# Editing a minibinder against a DUF3253 domain-containing protein

Our target is a DUF3253 domain-containing protein from Dikarya.

Here is the target sequence: MSFLEKKILAMTEAREYPKTICPSEVARALTEDELHSLDCSDWRAAMDPIRREAWSLKERSLLDITQKGEVVAAHDLDEIHGPVRLRRIPEGSGSQQDP

And here is our starting binder: QSARELERVFKRLIRSGKYDLEEIVDALWDYFDEYPDEAYEIAKELIKEFGKRRVARAFADFYDQMPNAYATKLFYRILMGLGFDDFLEEYLRQ

Predicted starting complex, target first:
């Protein structure tokens, strides 16, 4: 799991379901070293990598990508247009067992 | 539906207490450029319910993802028109 996926999951989990974060919150939280490792000159350049990692997490059912309060119905990332929000899907949320 | 009905619907959503600020702004997104006067009135209602700084951040989050000329103009109109000068200055430094 990449550091970017870990950061996305940590920040969305901290927000607590069903609340969401903006992808730019992740981008703005990146350190200079993390931006450098992504070959990004600033936080805005990291938006595309974050968008791609968020899609990967969505495909693995770890993350919802929402628009206007609803999970997007897109079949791939290129179909999503306009601003999105990110929401952690709770793991074992109905389970009584420890993870 | 009419611009007046849009304003009424959003004010009802805000006053209901059922929806978080970010959900309301997300739902309002497509209407900012078509109904800027109504968006301004809705923003005033959001401020009453959620507070100035939280509302400014919610709009800034959407601007972060759509930095086109029209979105810039609307974002500044809302923030400047509602007295968020300190927040806007802080935002522009980043």
């Amino acid at each position: 799991m990449s550091f970017l996926e870990k950061k996305i999951l940590a920040m969305t989990e901290a927000r607590e379901y069903p609340k969401t974060i903006c992808p730019s919150e992740v981008a703005r939280a990146l350190t200079e070293d993390e931006l450098h490792s992504l070959d990004c000159s600033d936080w805005r350049a990291a938006m595309d990598p974050i968008r791609r990692e968020a899609w990967s997490l969505k495909e693995r059912s770890l993350l919802d990508i929402t628009q206007k309060g609803e999970v997007v119905a897109a079949h791939d990332l290129d179909e999503i247009h306009g601003p999105v929000r990110l929401r952690r899907i709770p793991e074992g949320s109905g389970s009584q067992q420890d993870p | 539906q009419s611009a007046r009905e849009l304003e009424r619907v959003f004010k009802r959503l805000i006053r209901s207490g059922k929806y978080d600020l970010e959900e309301i702004v997300d739902a309002l997104w497509d209407y900012f450029d078509e109904y800027p006067d109504e968006a301004y009135e809705i923003a005033k209602e959001l401020i009453k319910e959620f507070g100035k700084r939280r509302v400014a951040r919610a709009f800034a989050d959407f601007y972060d993802q759509m930095p086109n000329a029209y979105a810039t103009k609307l974002f500044y109109r809302i923030l400047m028109g509602l007295g968020f000068d300190d927040f806007l200055e802080e935002y522009l430094r980043q």

Every structure and every change in binding we discuss comes from computation rather than experiment.

## Trial 1: p.Asp30Glu and p.Arg57Tyr

Let's begin by lengthening binder Asp30, which forms a salt bridge with target Lys68, and putting tyrosine in place of binder Arg57, which sits near the target's similarly charged Arg28. Predicted affinity falls, so we keep the starting design. The variant has no reliable binding pose, and we cannot separate the two edits.

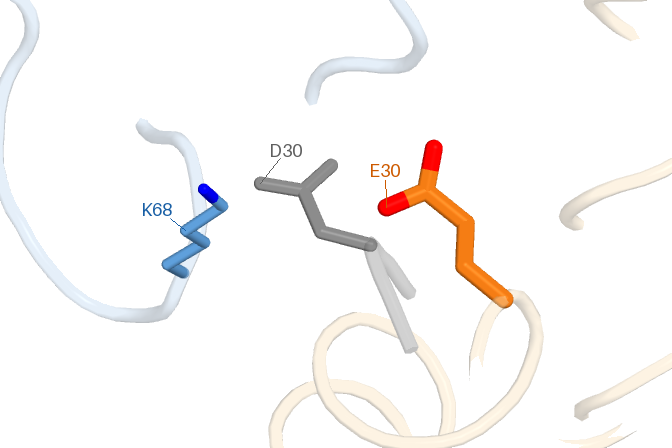
Here is p.Asp30Glu near target Lys68, overlaid on the earlier pose, with the old side chain gray, the new one orange and target residues blue. Only one of the repeated predictions is pictured each time, with dashes for its possible hydrogen bonds; the text goes by what most predictions agree on, which may be fewer bonds.

## Trial 2: p.Asp61Glu and p.Gln65Glu

Two residues on binder helix 4 become glutamate. Asp61 touches target Cys22 and pairs with target Arg85. Gln65 rests against the target's Cys22, Pro23 and Pro83 and hydrogen-bonds to its Val84 backbone. The modelled interaction gets much weaker, with no dependable pose. Perhaps a charge suits Gln65's snug site poorly, though either edit could be responsible.

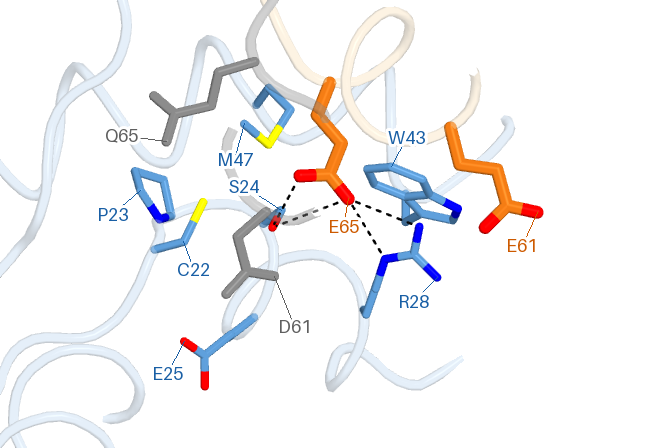
We see p.Asp61Glu and p.Gln65Glu with target residues including Cys22, Pro23 and Glu25.

## Trial 3: p.Asp61His

Now we change binder Asp61 alone, giving target Arg85 a histidine in place of its acidic partner. Predicted binding is weaker. The pose is uncertain, but a bulkier, mostly neutral ring may fit poorly beside target Cys22.

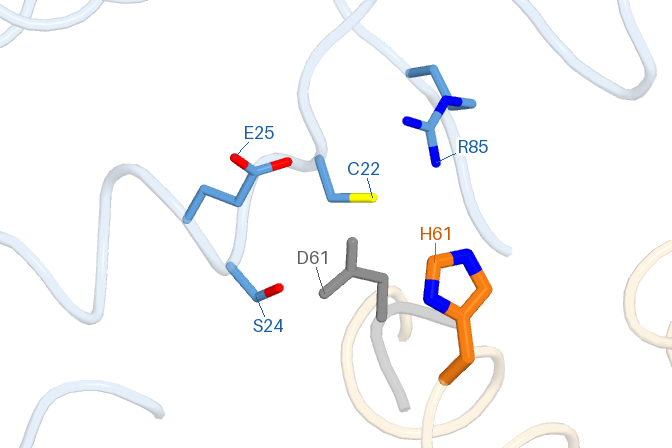
This is p.Asp61His with target Cys22, Ser24, Glu25 and Arg85.

## Trial 4: p.Asp64Glu

Binder Asp64 hydrogen-bonds to the target's Ser24, leans on its Trp43, pairs with its Arg28 and makes a backbone hydrogen bond to its Arg44. Extending the side chain by one carbon is predicted to diminish binding. No trustworthy pose emerges, but since the charge is unchanged, reach probably matters.

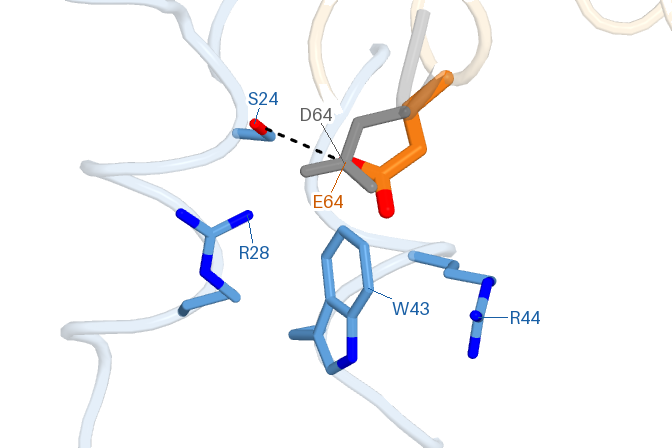
Target Ser24, Arg28, Trp43 and Arg44 accompany p.Asp64Glu.

## Trial 5: p.Glu22Ile

On binder helix 2, Glu22 lies against target Arg85, and we make it isoleucine. Predicted affinity falls. Without a reliable pose, we can only suspect that a branched, nonpolar side chain is an awkward neighbor for that arginine.

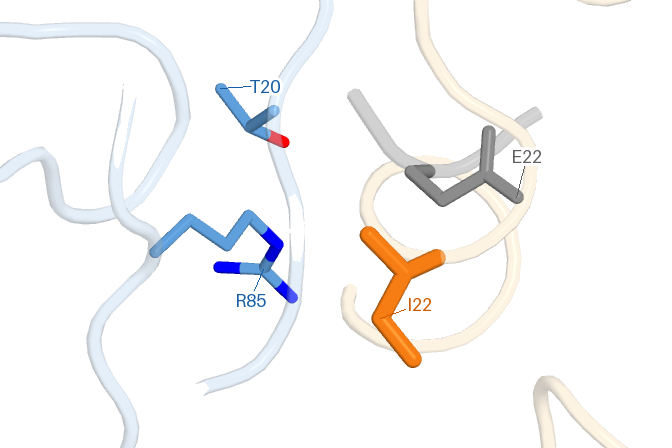
Here p.Glu22Ile appears with target Thr20 and Arg85.

## Trial 6: p.Ala27Ile

Farther along that helix, binder Ala27 only grazes target Lys68, and we try isoleucine here. Predicted affinity rises sharply, and this becomes the best design so far.

Ile27 settles against the lysine, probably using the hydrocarbon stretch that leads to its charged tip. Elsewhere, binder Asp20 gains a salt bridge with target Lys19, although binder Arg54 also brings a like charge near Lys19.

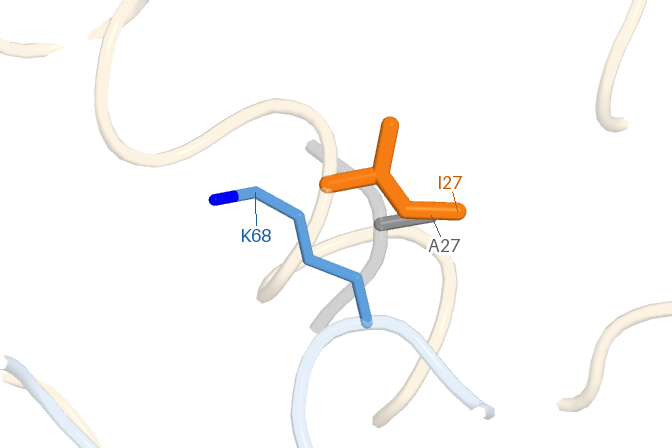
We see p.Ala27Ile beside target Lys68.

## Trial 7: p.Asp61Tyr and p.Phe62Val

Carrying Ile27 forward, we put tyrosine at binder Asp61, beside target Cys22 and Arg85, and valine at binder Phe62, which contacts target Pro83. Predicted binding is far weaker, and the pose is unresolved. Crowding at 61 is plausible, as is the loss of a useful ring against proline at 62.

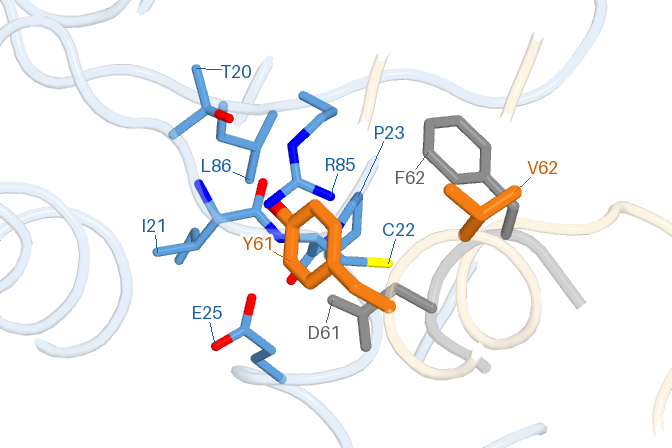
Overlaid on the earlier pose, p.Asp61Tyr and p.Phe62Val appear with target residues including Cys22, Glu25 and Arg85.

## Trial 8: p.Asp30Asn and p.Gln65His

Here we neutralize binder Asp30, the partner of target Lys68, and replace binder Gln65, which bonds to the target's Val84 backbone, with histidine. The modelled interaction gets much weaker. We have no credible pose, so the missing charge and the reshaped hydrogen-bonding group both remain suspects.

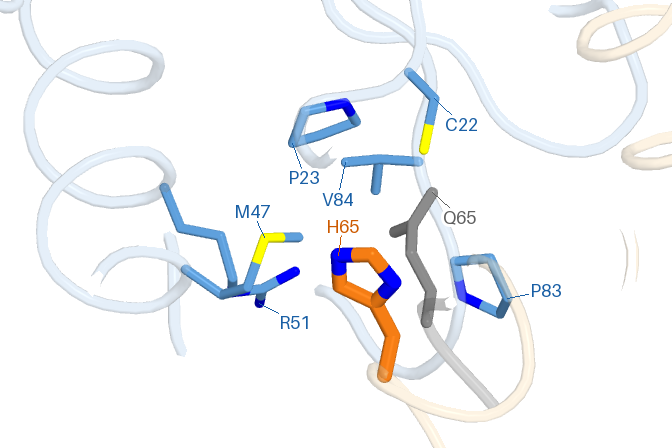
This view shows p.Gln65His with target residues including Cys22, Pro23, Pro83 and Val84.

## Trial 9: p.Ile27Asp

Binder Ile27 rests against target Lys68. What happens if it becomes aspartate? Predicted affinity falls steeply.

Asp27 does form a salt bridge with Lys68, and binder Glu23 now touches that lysine too, but binder Asp20 loses its bridge to target Lys19. Nonpolar contact seems worth more here than another charge pair, perhaps because binder Asp30 already supplies one.

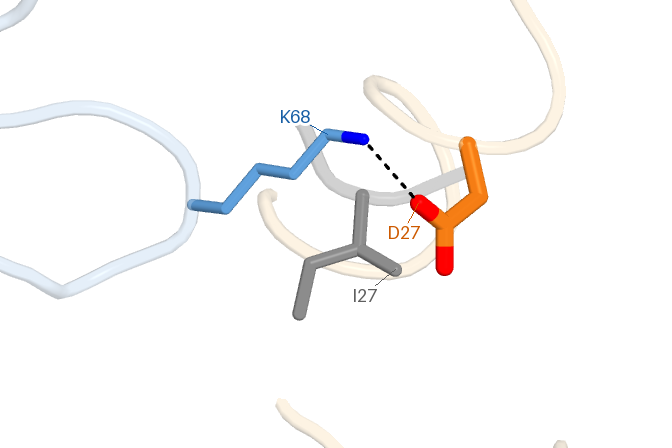
Here is p.Ile27Asp next to target Lys68.

## Trial 10: p.Glu22Ile

We again swap binder Glu22, against target Arg85, for isoleucine, now with Ile27 present. The edit is predicted to diminish binding greatly.

Ile22 still touches Arg85, but the salt bridges from binder Asp61 to that arginine and from binder Asp20 to target Lys19 disappear. The branched side chain may be unsettling the surrounding charge pairs.

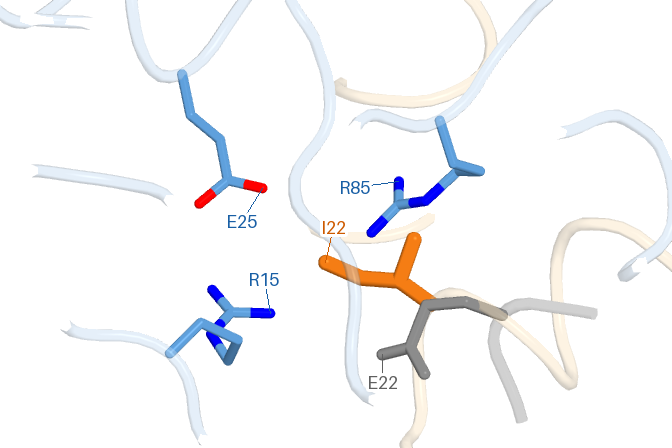
Target Arg15, Glu25 and Arg85 are drawn around p.Glu22Ile.

## Trial 11: p.Gln65Asn

Next we shorten binder Gln65, which meets target Cys22, Pro23, Pro83 and Val84, while keeping its amide. Predicted binding is much weaker.

Asn65 retains the Pro83 contact and the hydrogen bond to Val84, but loses Cys22 and Pro23. Binder Asp64 also loses its backbone bond to target Arg44, and binder Asp20 its bridge to target Lys19. Glutamine's length apparently matters for filling this site.

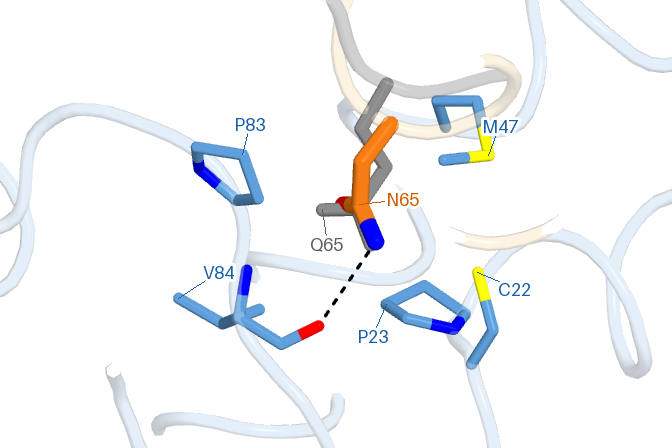
We see p.Gln65Asn with target Cys22, Pro23, Met47, Pro83 and Val84.

## Trial 12: p.Glu22Gly and p.Phe62Tyr

We remove the side chain of binder Glu22, beside target Arg85, and add a hydroxyl to binder Phe62, on target Pro83. The modelled interaction gets stronger, and both edits join Ile27 in the best design so far.

Tyr62 keeps the proline contact and hydrogen-bonds to target Lys68, while Gly22 hardly reaches Arg85. Binder Asp20 trades its salt bridge with target Lys19 for simple contact and gains hydrogen bonds to target Thr20. These new bonds may explain the gain, but neither edit can claim it alone.

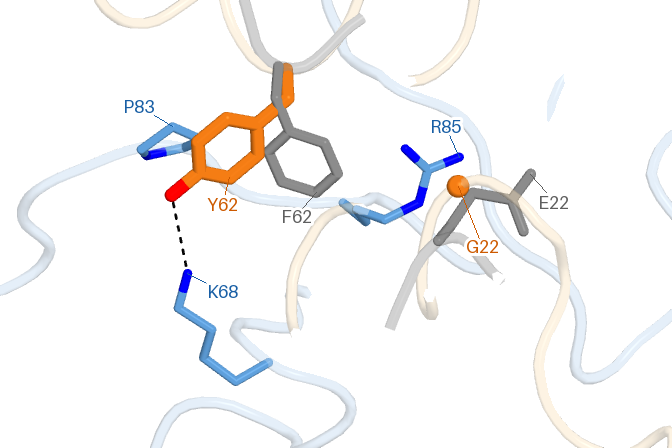
Here p.Glu22Gly and p.Phe62Tyr appear with target Lys68, Pro83 and Arg85.

## Trial 13: p.Asp61His

In this new setting, binder Asp61 touches target Cys22 and lies near the target's negatively charged Glu25. We try histidine again. Predicted affinity falls a long way.

His61 contacts both residues, while binder Tyr91 switches its hydrogen bond from target Arg44 to target Arg28. Accommodating the ring may cost more than relieving the repulsion saves.

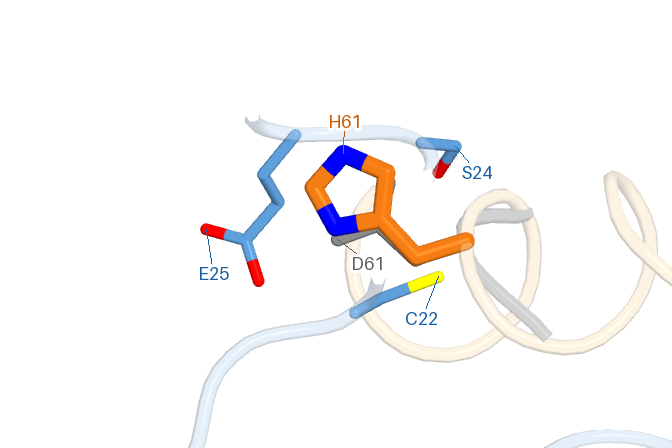
This is p.Asp61His among target Cys22, Ser24 and Glu25.

## Trial 14: p.Asp64Lys and p.Pro67Val

Binder Asp64, which engages target Ser24, Arg28 and Trp43, becomes lysine. Pro67, in a binder loop just brushing target Arg44, becomes valine. Together they are predicted to diminish binding severely, and no reliable pose remains. A positive charge facing Arg28 is a likely problem, though the loop edit may contribute.

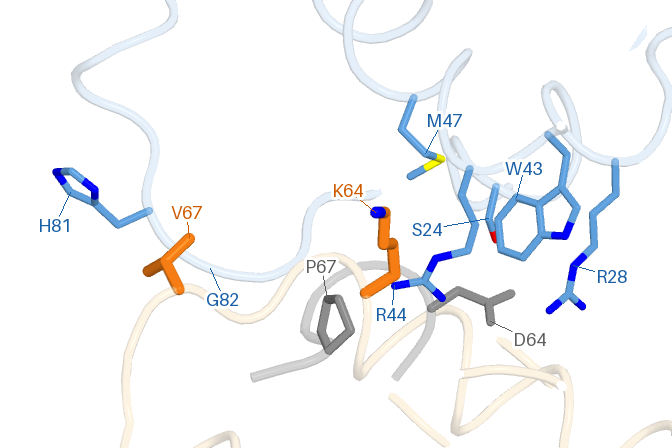
We see p.Asp64Lys and p.Pro67Val with target residues including Ser24, Arg28, Trp43 and Arg44.

## Trial 15: p.Glu23Asp

Binder Glu23 lies along target Thr20 and Arg85, and we trim it to aspartate. Predicted binding is weaker.

Asp23 gains a hydrogen bond to Thr20 and a salt bridge with Arg85. However, binder Asp20 gives up its bonds to Thr20 and pairs with target Arg15, and binder Asp64 loses its bond to target Ser24. The losses seem to outweigh the gains.

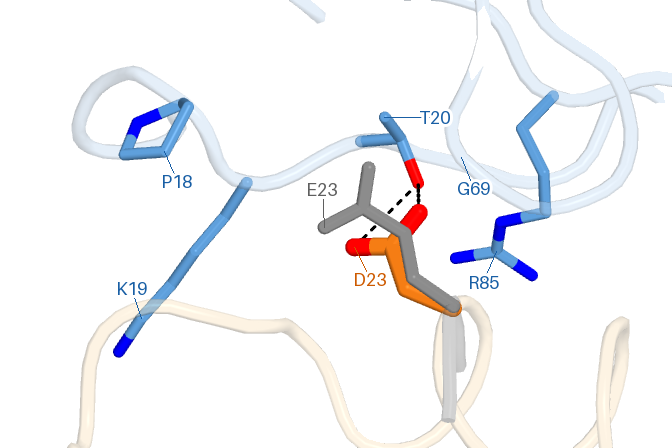
Here is p.Glu23Asp with target residues including Lys19, Thr20 and Arg85.

## Trial 16: p.Leu21Ala and p.Tyr91Phe

We shrink binder Leu21, which has no lasting target contact, and remove the hydroxyl from binder Tyr91, which hydrogen-bonds to target Arg44. The modelled interaction gets far weaker.

Neither new residue holds a steady target contact, the binder shifts, and its Asp20 lets go of target Lys19 and Thr20. The missing hydroxyl could be responsible, or Leu21 may support the binder's own fold.

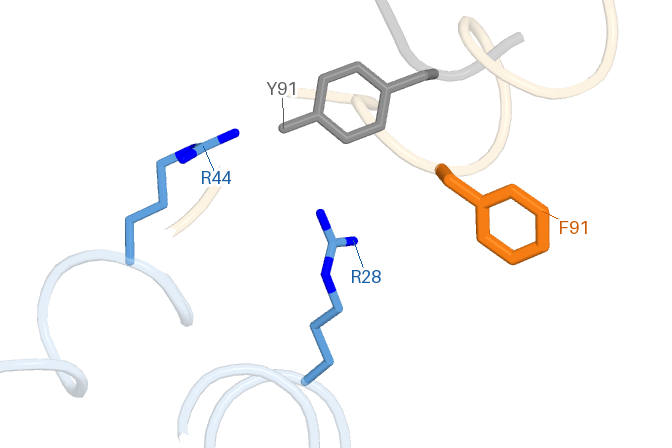
Target Arg28 and Arg44 are shown with p.Tyr91Phe.

## Trial 17: p.Asp30Ser and p.Asp61His

Binder Asp30, paired with target Lys68, becomes serine, and binder Asp61, beside target Cys22 and Glu25, becomes histidine. Predicted affinity falls sharply.

Ser30 touches Lys68 without a salt bridge, and binder Asp26 and Tyr62 lose their hydrogen bonds to that lysine. His61 again contacts Cys22 and Glu25. Since histidine alone is already very costly, we cannot tell what serine contributes.

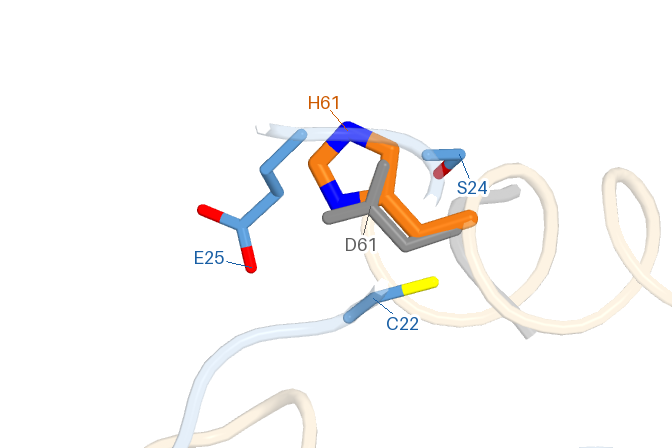
This view shows p.Asp61His with target Cys22, Ser24 and Glu25.

## The design with p.Glu22Gly, p.Ala27Ile and p.Phe62Tyr

The best design overall comes from trial 12, and its predicted binding is far stronger than that of our starting binder.

Here is its sequence: QSARELERVFKRLIRSGKYDLGEIVDILWDYFDEYPDEAYEIAKELIKEFGKRRVARAFADYYDQMPNAYATKLFYRILMGLGFDDFLEEYLRQ

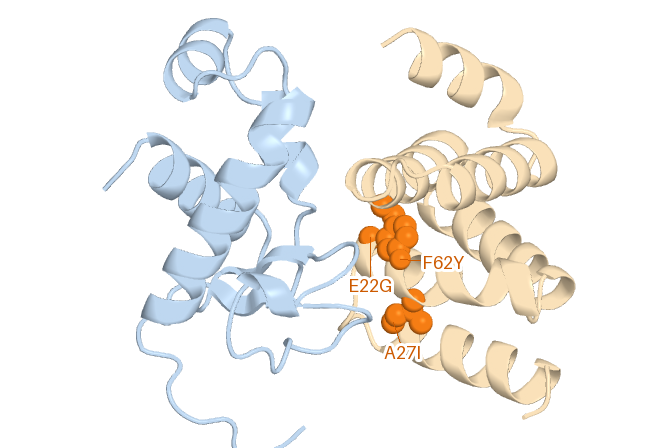
The whole complex shows the target in pale blue and the binder in pale orange, with side chains that differ from the start as orange spheres.

So what does this target want? Around target Lys68, the predictions favor a binder that meets both the stem and the charged tip: nonpolar isoleucine at 27, with aspartate retained at 30. Binder Tyr62 adds a hydrogen bond there while covering target Pro83, though we only see its benefit together with Gly22.

On binder helix 4, the predictions favor particular lengths: a compact aspartate at 61 beside target Cys22, aspartate at 64 for target Ser24 and Arg28, and glutamine at 65 to span target Cys22, Pro23, Pro83 and Val84. They also support keeping binder Asp20 and Glu23 against target Thr20 and, less certainly, Tyr91 against target Arg44.

They argue against isoleucine at binder position 22, aspartate at 23 or 27, histidine at 61, glutamate at 64 and asparagine at 65. And when an edit offers a new salt bridge, check what the rest of the modelled interface gives up for it.